# Reshaping a nanobody against a bacterial cold shock domain protein

A phenylalanine ends the target chain, presenting an aromatic ring at the tip of a proline-rich tail. The target is a bacterial cold shock domain-containing protein, possibly one domain of a larger whole, and the binder is a 125-residue nanobody (VHH). Every structure and every verdict on binding here comes from computation, not measurement.

Target sequence: MSAKARIRSWSNEQGFGYIEHPEHGDLLFDFEACDFNPEVGDEVVVEEIGKRYDGSLKAKRVSCPAKPRRGDKPPPPKIPF

Starting nanobody: QVQLQESGGGLVQAGGSLRLSCAASGRGFILLAMGWFRKAPGKEREFVAAISYVTDRIYYADSVKGRFAFSRDNAKNTVYLQMNSLKPEDTAVYYCVAKVISDRDLSTGKTENYWGQGTQVTVSS

Residues are numbered sequentially along each chain, without an antibody numbering scheme. At the start, the nanobody's framework and all its CDR loops gather around the target's tail, Pro77 to Phe81. The loops also reach the target's strands near Phe16 and Tyr18, and its loop residue Tyr53. Each design alters the nanobody and is compared with the reference, the best sequence so far.

## Design 1: p.Val54Ile/p.Leu106Ile

This pair outperforms the starting nanobody in silico. In CDR2, Ile54 keeps valine's packing against target Phe16, Leu28 and Asp30 and the backbone hydrogen bond to Lys58. In CDR3, Ile106 still lies against target Tyr18 and Asp26, although a backbone hydrogen bond to Ser9 is absent from this model. A closer hydrophobic fit is plausible, but this design cannot apportion the credit. Both changes enter the reference.

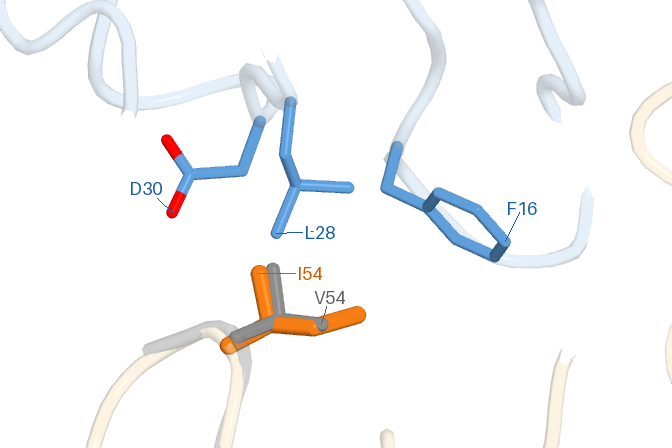
The p.Val54Ile change beside target Phe16, Leu28 and Asp30, with the old side chain gray, the new one orange and target residues blue. The close-ups each come from a single predicted structure, whose polar contacts are dashed; a bond that most other predictions lack is treated as absent in the text.

## Design 2: p.Ser52Asp

Aspartate at this CDR2 position is predicted to strengthen binding. Like serine, it rests against target Pro80, and binder Lys99 now gains a hydrogen bond to that proline's backbone. The short, acidic side chain may help position the lysine, making the benefit indirect. Asp52 is carried forward.

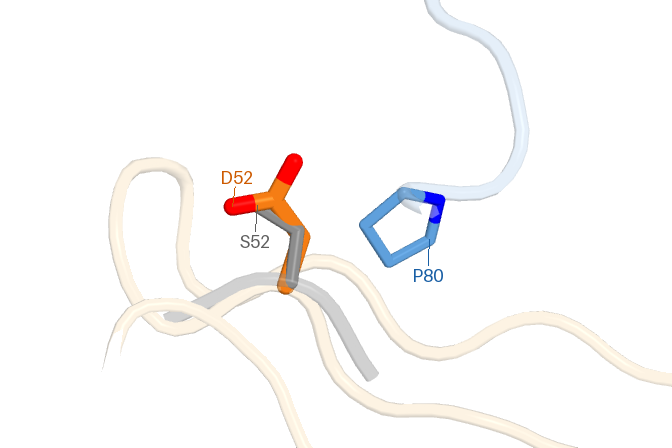
The p.Ser52Asp change next to target Pro80.

## Design 3: p.Asp52Arg

Arginine at the same position underperforms in silico by a wide margin. No reliable complex emerges, so its contacts cannot be read. A long, positive side chain probably suits neither the space that aspartate occupies beside target Pro80 nor the company of binder Lys99.

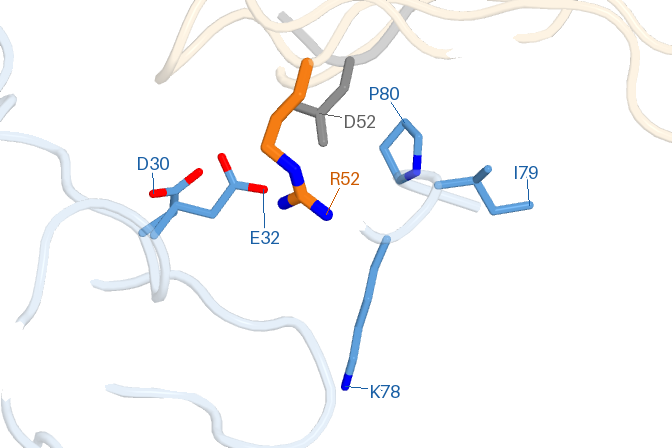
The p.Asp52Arg change with target Asp30, Glu32 and Lys78 to Pro80.

## Design 4: p.Arg57Asp/p.Ala98Phe

Together these changes are predicted to weaken binding. Arg57 in CDR2 forms a salt bridge with target Glu32 and leans on Pro77, whereas aspartate loses the bridge and only grazes the proline. CDR3 position 98 hardly meets target Phe81 as either residue. The lost charge pair is the visible suspect, though the bulky phenylalanine could also disturb the nanobody.

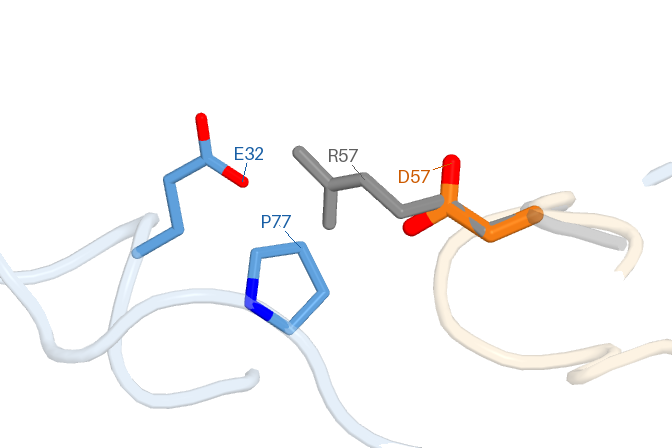
The p.Arg57Asp change near target Glu32 and Pro77.

## Design 5: p.Ile106Arg

This design underperforms the reference in silico. In the reference model, Ile106 touches target Tyr18 and Asp26 and does make the backbone hydrogen bond to Ser9. Arginine retains only Tyr18, forming no salt bridge with Asp26. Binder Leu31 gains a backbone hydrogen bond to target Tyr53, but compact packing at position 106 seems to matter more.

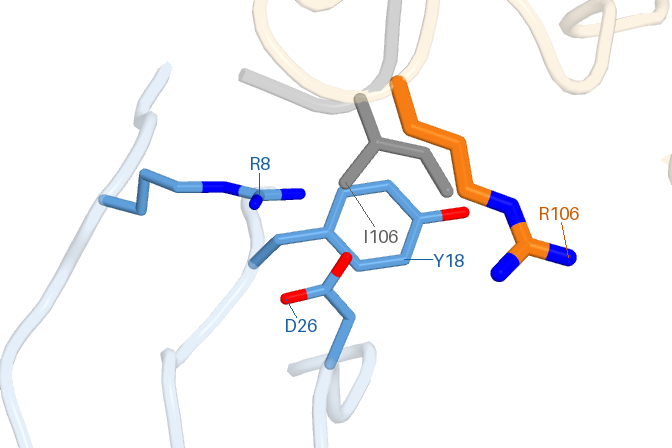
The p.Ile106Arg change among target Arg8, Tyr18 and Asp26.

## Design 6: p.Asp56Ser

The prediction for this CDR2 change is weaker binding. Neither side chain touches the target consistently, and the only difference is a gained backbone hydrogen bond from binder Leu31 to target Tyr53. The contacts do not explain the decline.

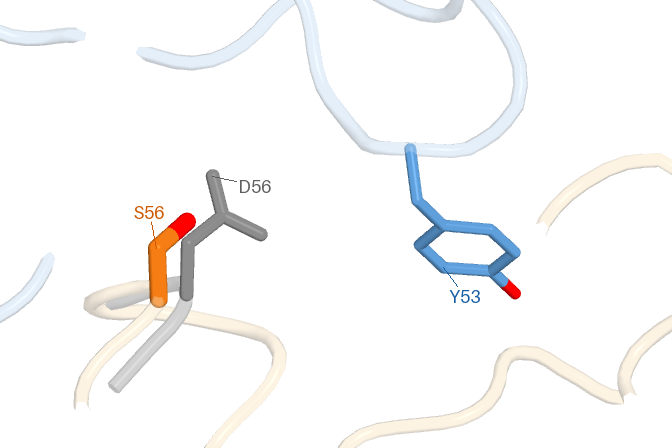
The p.Asp56Ser change, shown with target Tyr53.

## Design 7: p.Lys99Ala/p.Ser107Glu

These CDR3 changes are predicted to weaken binding greatly, and the model finds no dependable arrangement. In the reference, Lys99 hydrogen-bonds to target Gln14 and the Pro80 backbone while lying along Phe81, and Ser107 sits against target Arg8. Alanine has neither lysine's reach nor its amino group, a likely cost, but glutamate may contribute too.

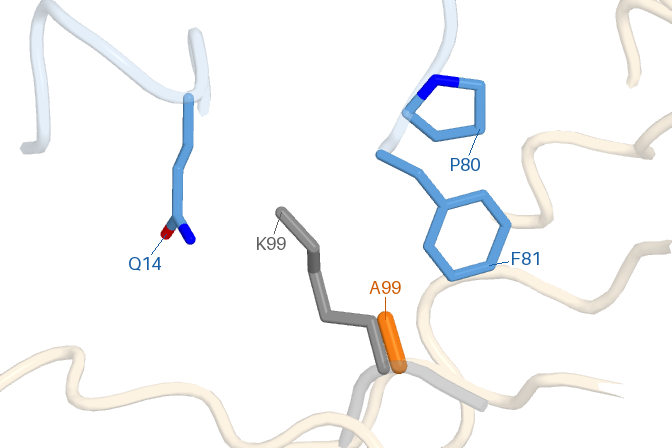
The p.Lys99Ala change with target Gln14, Pro80 and Phe81.

## Design 8: p.Phe29Ile/p.Ile106Leu

In silico, the pair underperforms the reference. CDR1 position 29 has no stable target contact before or after, and Leu106 keeps isoleucine's partners, target Ser9, Tyr18 and Asp26. The contacts offer no explanation, and either change could be responsible.

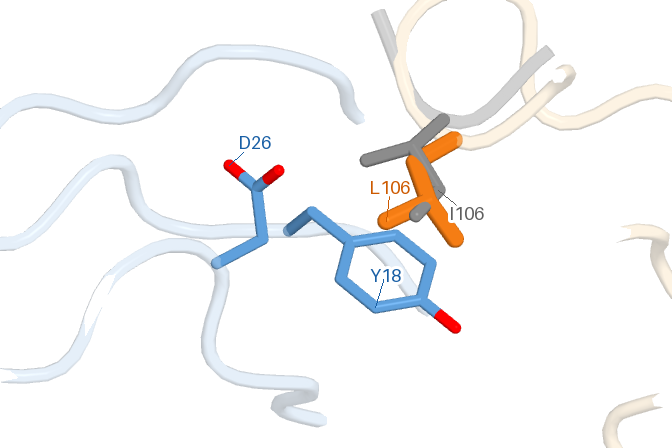
The p.Ile106Leu change against target Tyr18 and Asp26.

## Design 9: p.Tyr53Lys

Lysine at this CDR2 position is expected to weaken binding. Binder Tyr53 packs against the target's own Tyr53, and lysine preserves that contact. A flexible chain presumably offers the target's ring a poorer surface than another flat ring does.

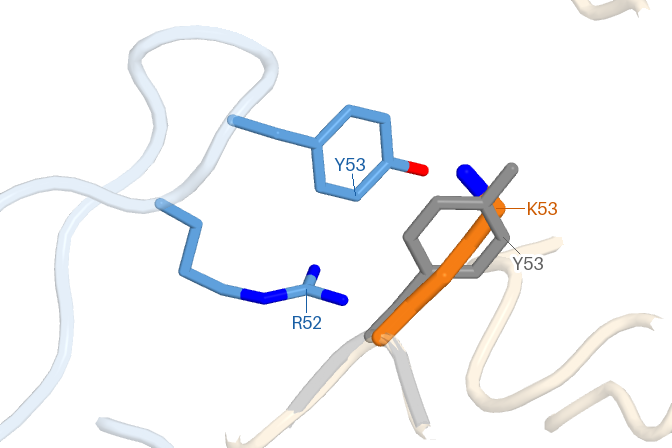
The binder's p.Tyr53Lys change beside target Arg52 and Tyr53.

## Design 10: p.Ile54Lys

Here the design heavily underperforms in silico. Lys54 keeps target Phe16, Leu28 and the backbone bond to Lys58, but cedes Asp30 to binder Thr55. Binder Lys99 loses its bond to the Pro80 backbone, while binder Leu31 gains one to target Tyr53. Placing a charge against phenylalanine and leucine is probably costly, even with an aspartate nearby.

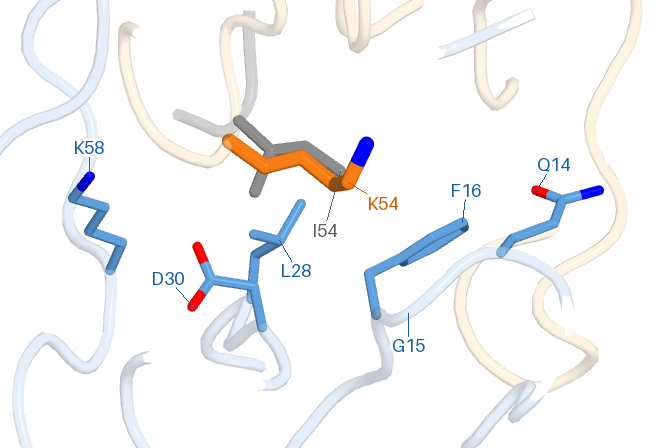
The p.Ile54Lys change among target Phe16, Leu28, Asp30 and Lys58.

## Design 11: p.Tyr53Val/p.Lys99Ser

A large loss of binding is predicted, with no trustworthy placement of the nanobody. Valine removes the ring that meets target Tyr53, and serine is likely too short to link target Gln14, Pro80 and Phe81 as lysine does. As in design 7, shortening Lys99 accompanies a steep decline, but again it is not the only change.

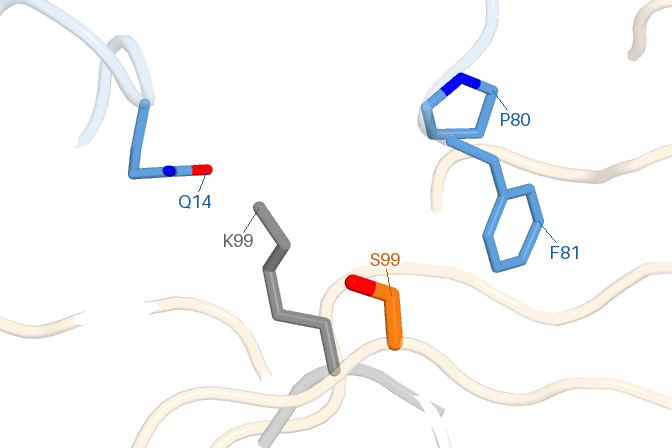
The p.Lys99Ser change near target Gln14, Pro80 and Phe81.

## Design 12: p.Ile106Leu

On its own, the return to leucine underperforms in silico. Leu106 holds target Tyr18 and the backbone bond to Ser9 but loses Asp26. The two residues are isomers, so the preference probably reflects shape, with isoleucine branching closer to the backbone. This suggests that position 106 contributes to the outcomes of designs 1 and 8.

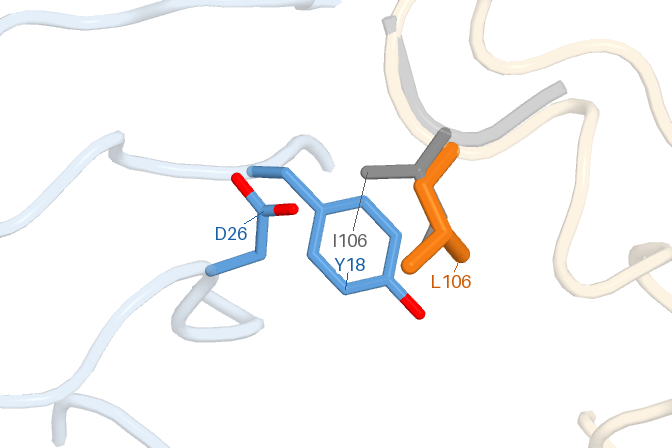
The lone p.Ile106Leu change with target Tyr18 and Asp26.

## Design 13: p.Met34Lys

This CDR1 change is predicted to weaken binding. Both residues only brush target Phe81, so the interface gives no clear reason. Methionine here usually points into a nanobody's core, where a charge could unsettle the fold.

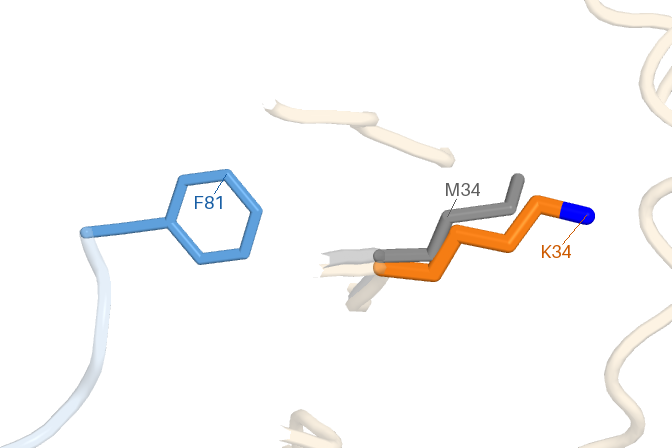
The p.Met34Lys change, shown with target Phe81.

## Design 14: p.Ser107Asp

Aspartate underperforms serine in silico. It turns simple packing against target Arg8 into a salt bridge, and binder Ile101 gains contact with target Phe16, yet binder Ile106 loses target Asp26. An exposed charge pair may not repay the cost of shedding water and disturbing neighboring packing.

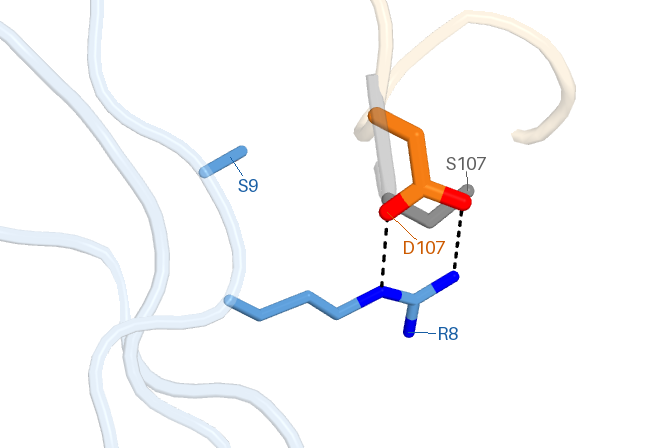
The p.Ser107Asp change next to target Arg8 and Ser9.

## Design 15: p.Ile54Asp

Binding is predicted to weaken sharply, and no convincing complex forms. Aspartate would replace isoleucine's hydrophobic surface against target Phe16 and Leu28 and bring a like charge toward Asp30. With both lysine and aspartate faring so poorly, this position appears to need a nonpolar side chain.

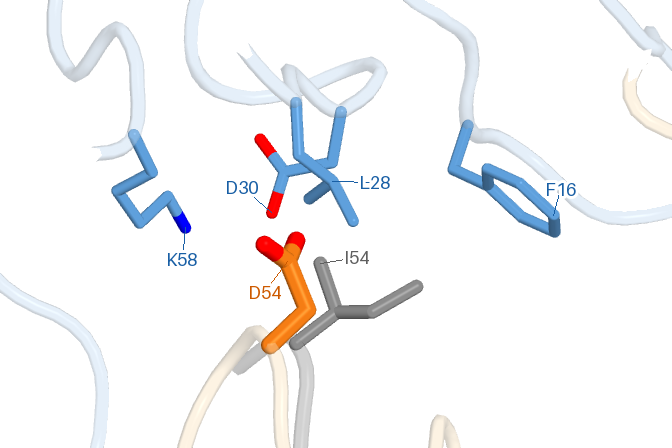
The p.Ile54Asp variant laid onto the earlier design's pose, with target Phe16, Leu28, Asp30 and Lys58.

## Design 16: p.Ala50Trp

Tryptophan at this CDR2 position underperforms in silico. Ala50 sits against target Pro80 and Phe81, whereas Trp50 meets Ile79 and Pro80. Binder Phe37 and Lys99 gain tail contacts, and Leu31 bonds to target Tyr53. However, binder Asp52 loses Pro80, Arg57 loses Pro77, and Tyr59 loses its hydrogen bond to the Lys78 backbone. The large ring seems to push the tail out of its seat.

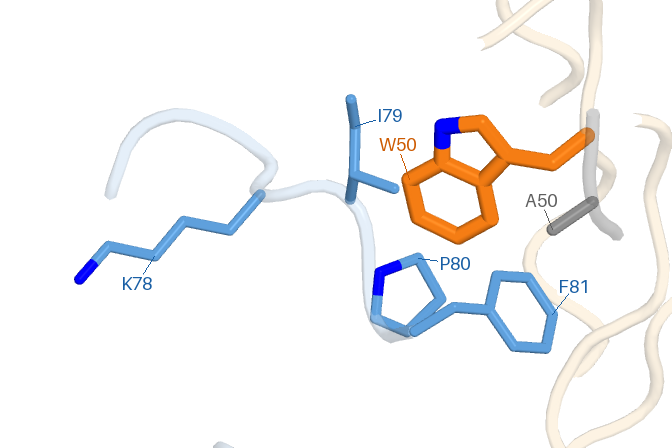
The p.Ala50Trp change against target Lys78, Ile79, Pro80 and Phe81.

## Design 17: p.Asp52Gln

Glutamine is predicted to weaken binding severely and leaves the nanobody's placement unresolved. It is neutral, so positive charge cannot be the whole problem at position 52. Serine and aspartate fit beside target Pro80 while the longer glutamine and arginine yield no reliable complex, which points to limited room.

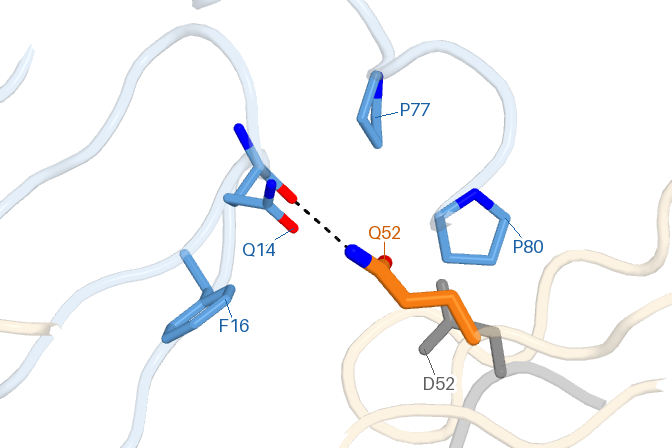
The p.Asp52Gln change with target Gln14, Phe16, Pro77 and Pro80.

## Design 18: p.Gly109Leu

Leucine at this CDR3 position outperforms the reference in silico. Glycine scarcely reaches target Ser9 and Phe16. Leu109 nestles against Ser9, Trp10, Ser11, Phe16, Gly17 and Tyr18, and makes a backbone hydrogen bond to Gln14. Nearby, binder Ile101 gains target Phe16, and Ile106 takes over packing on Arg8 from Ser107. Binder Leu31 also gains its backbone bond to target Tyr53. Leucine apparently covers an aromatic patch that glycine leaves vacant, and it joins the reference.

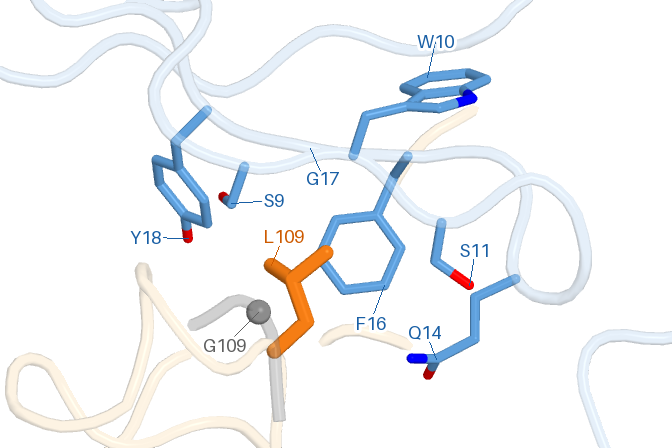
The p.Gly109Leu change among target Ser9, Trp10, Ser11, Gln14, Phe16, Gly17 and Tyr18.

## Design 19: p.Tyr53Val

Valine is predicted to weaken binding relative to the new reference. It still touches target Tyr53, but the binder's framework residue Asn74 no longer does. As with lysine, losing the broad ring is the likely cost. The decline is milder than in design 11, which implicates p.Lys99Ser there, although the references differ.

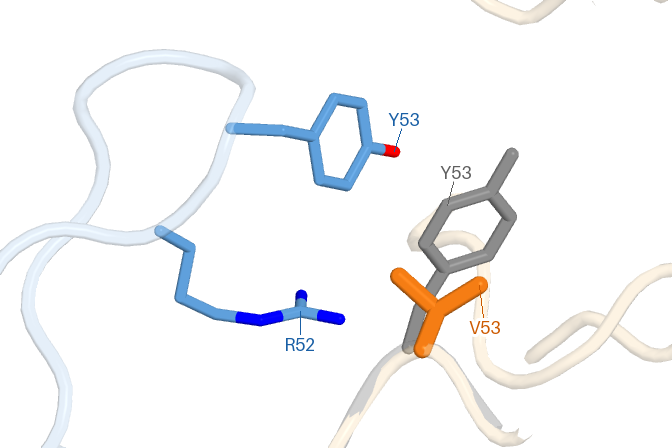
The binder's p.Tyr53Val change near target Arg52 and Tyr53.

## The resulting nanobody

Design 18 is the best overall, carrying p.Ser52Asp/p.Val54Ile/p.Leu106Ile/p.Gly109Leu. It far outperforms the starting nanobody in silico, though its modelled interface is only moderately confident.

Final nanobody: QVQLQESGGGLVQAGGSLRLSCAASGRGFILLAMGWFRKAPGKEREFVAAIDYITDRIYYADSVKGRFAFSRDNAKNTVYLQMNSLKPEDTAVYYCVAKVISDRDISTLKTENYWGQGTQVTVSS

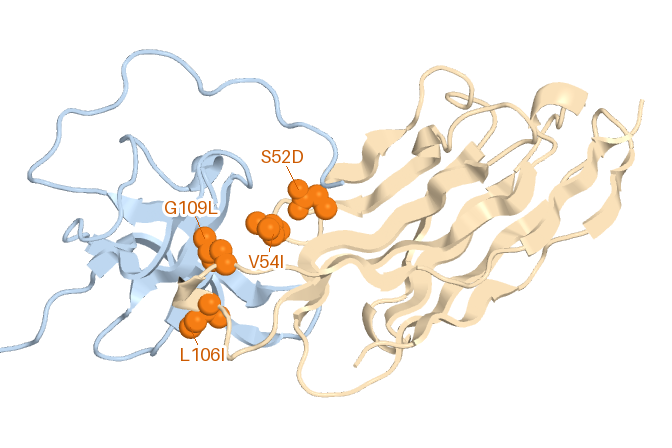
The whole final complex, with the target pale blue, the binder pale orange and side chains that differ from the start as orange spheres.

## What this target wants from a binder

On the target's strands, the predictions favor branched, nonpolar binder side chains: Leu109 over the Phe16 and Tyr18 patch, Ile54 against Phe16 and Leu28, and Ile106 against Tyr18 and Asp26. Target Tyr53 is best met by the binder's aromatic Tyr53.

Around the target's tail, they favor a small binder residue at position 50 and a short one at 52, preferably aspartate. Binder Tyr59 and Lys99 supply hydrogen bonds to the tail's backbone, and Arg57 pairs with target Glu32. The case for Lys99 and Arg57 rests on paired changes, and Tyr59 is untested.

The predictions disfavor either charge at binder position 54, arginine or leucine at 106, bulk at 50, long side chains at 52 and aspartate at 107, despite its salt bridge. They also favor leaving binder Met34 and Asp56 alone, although neither makes much contact with the target.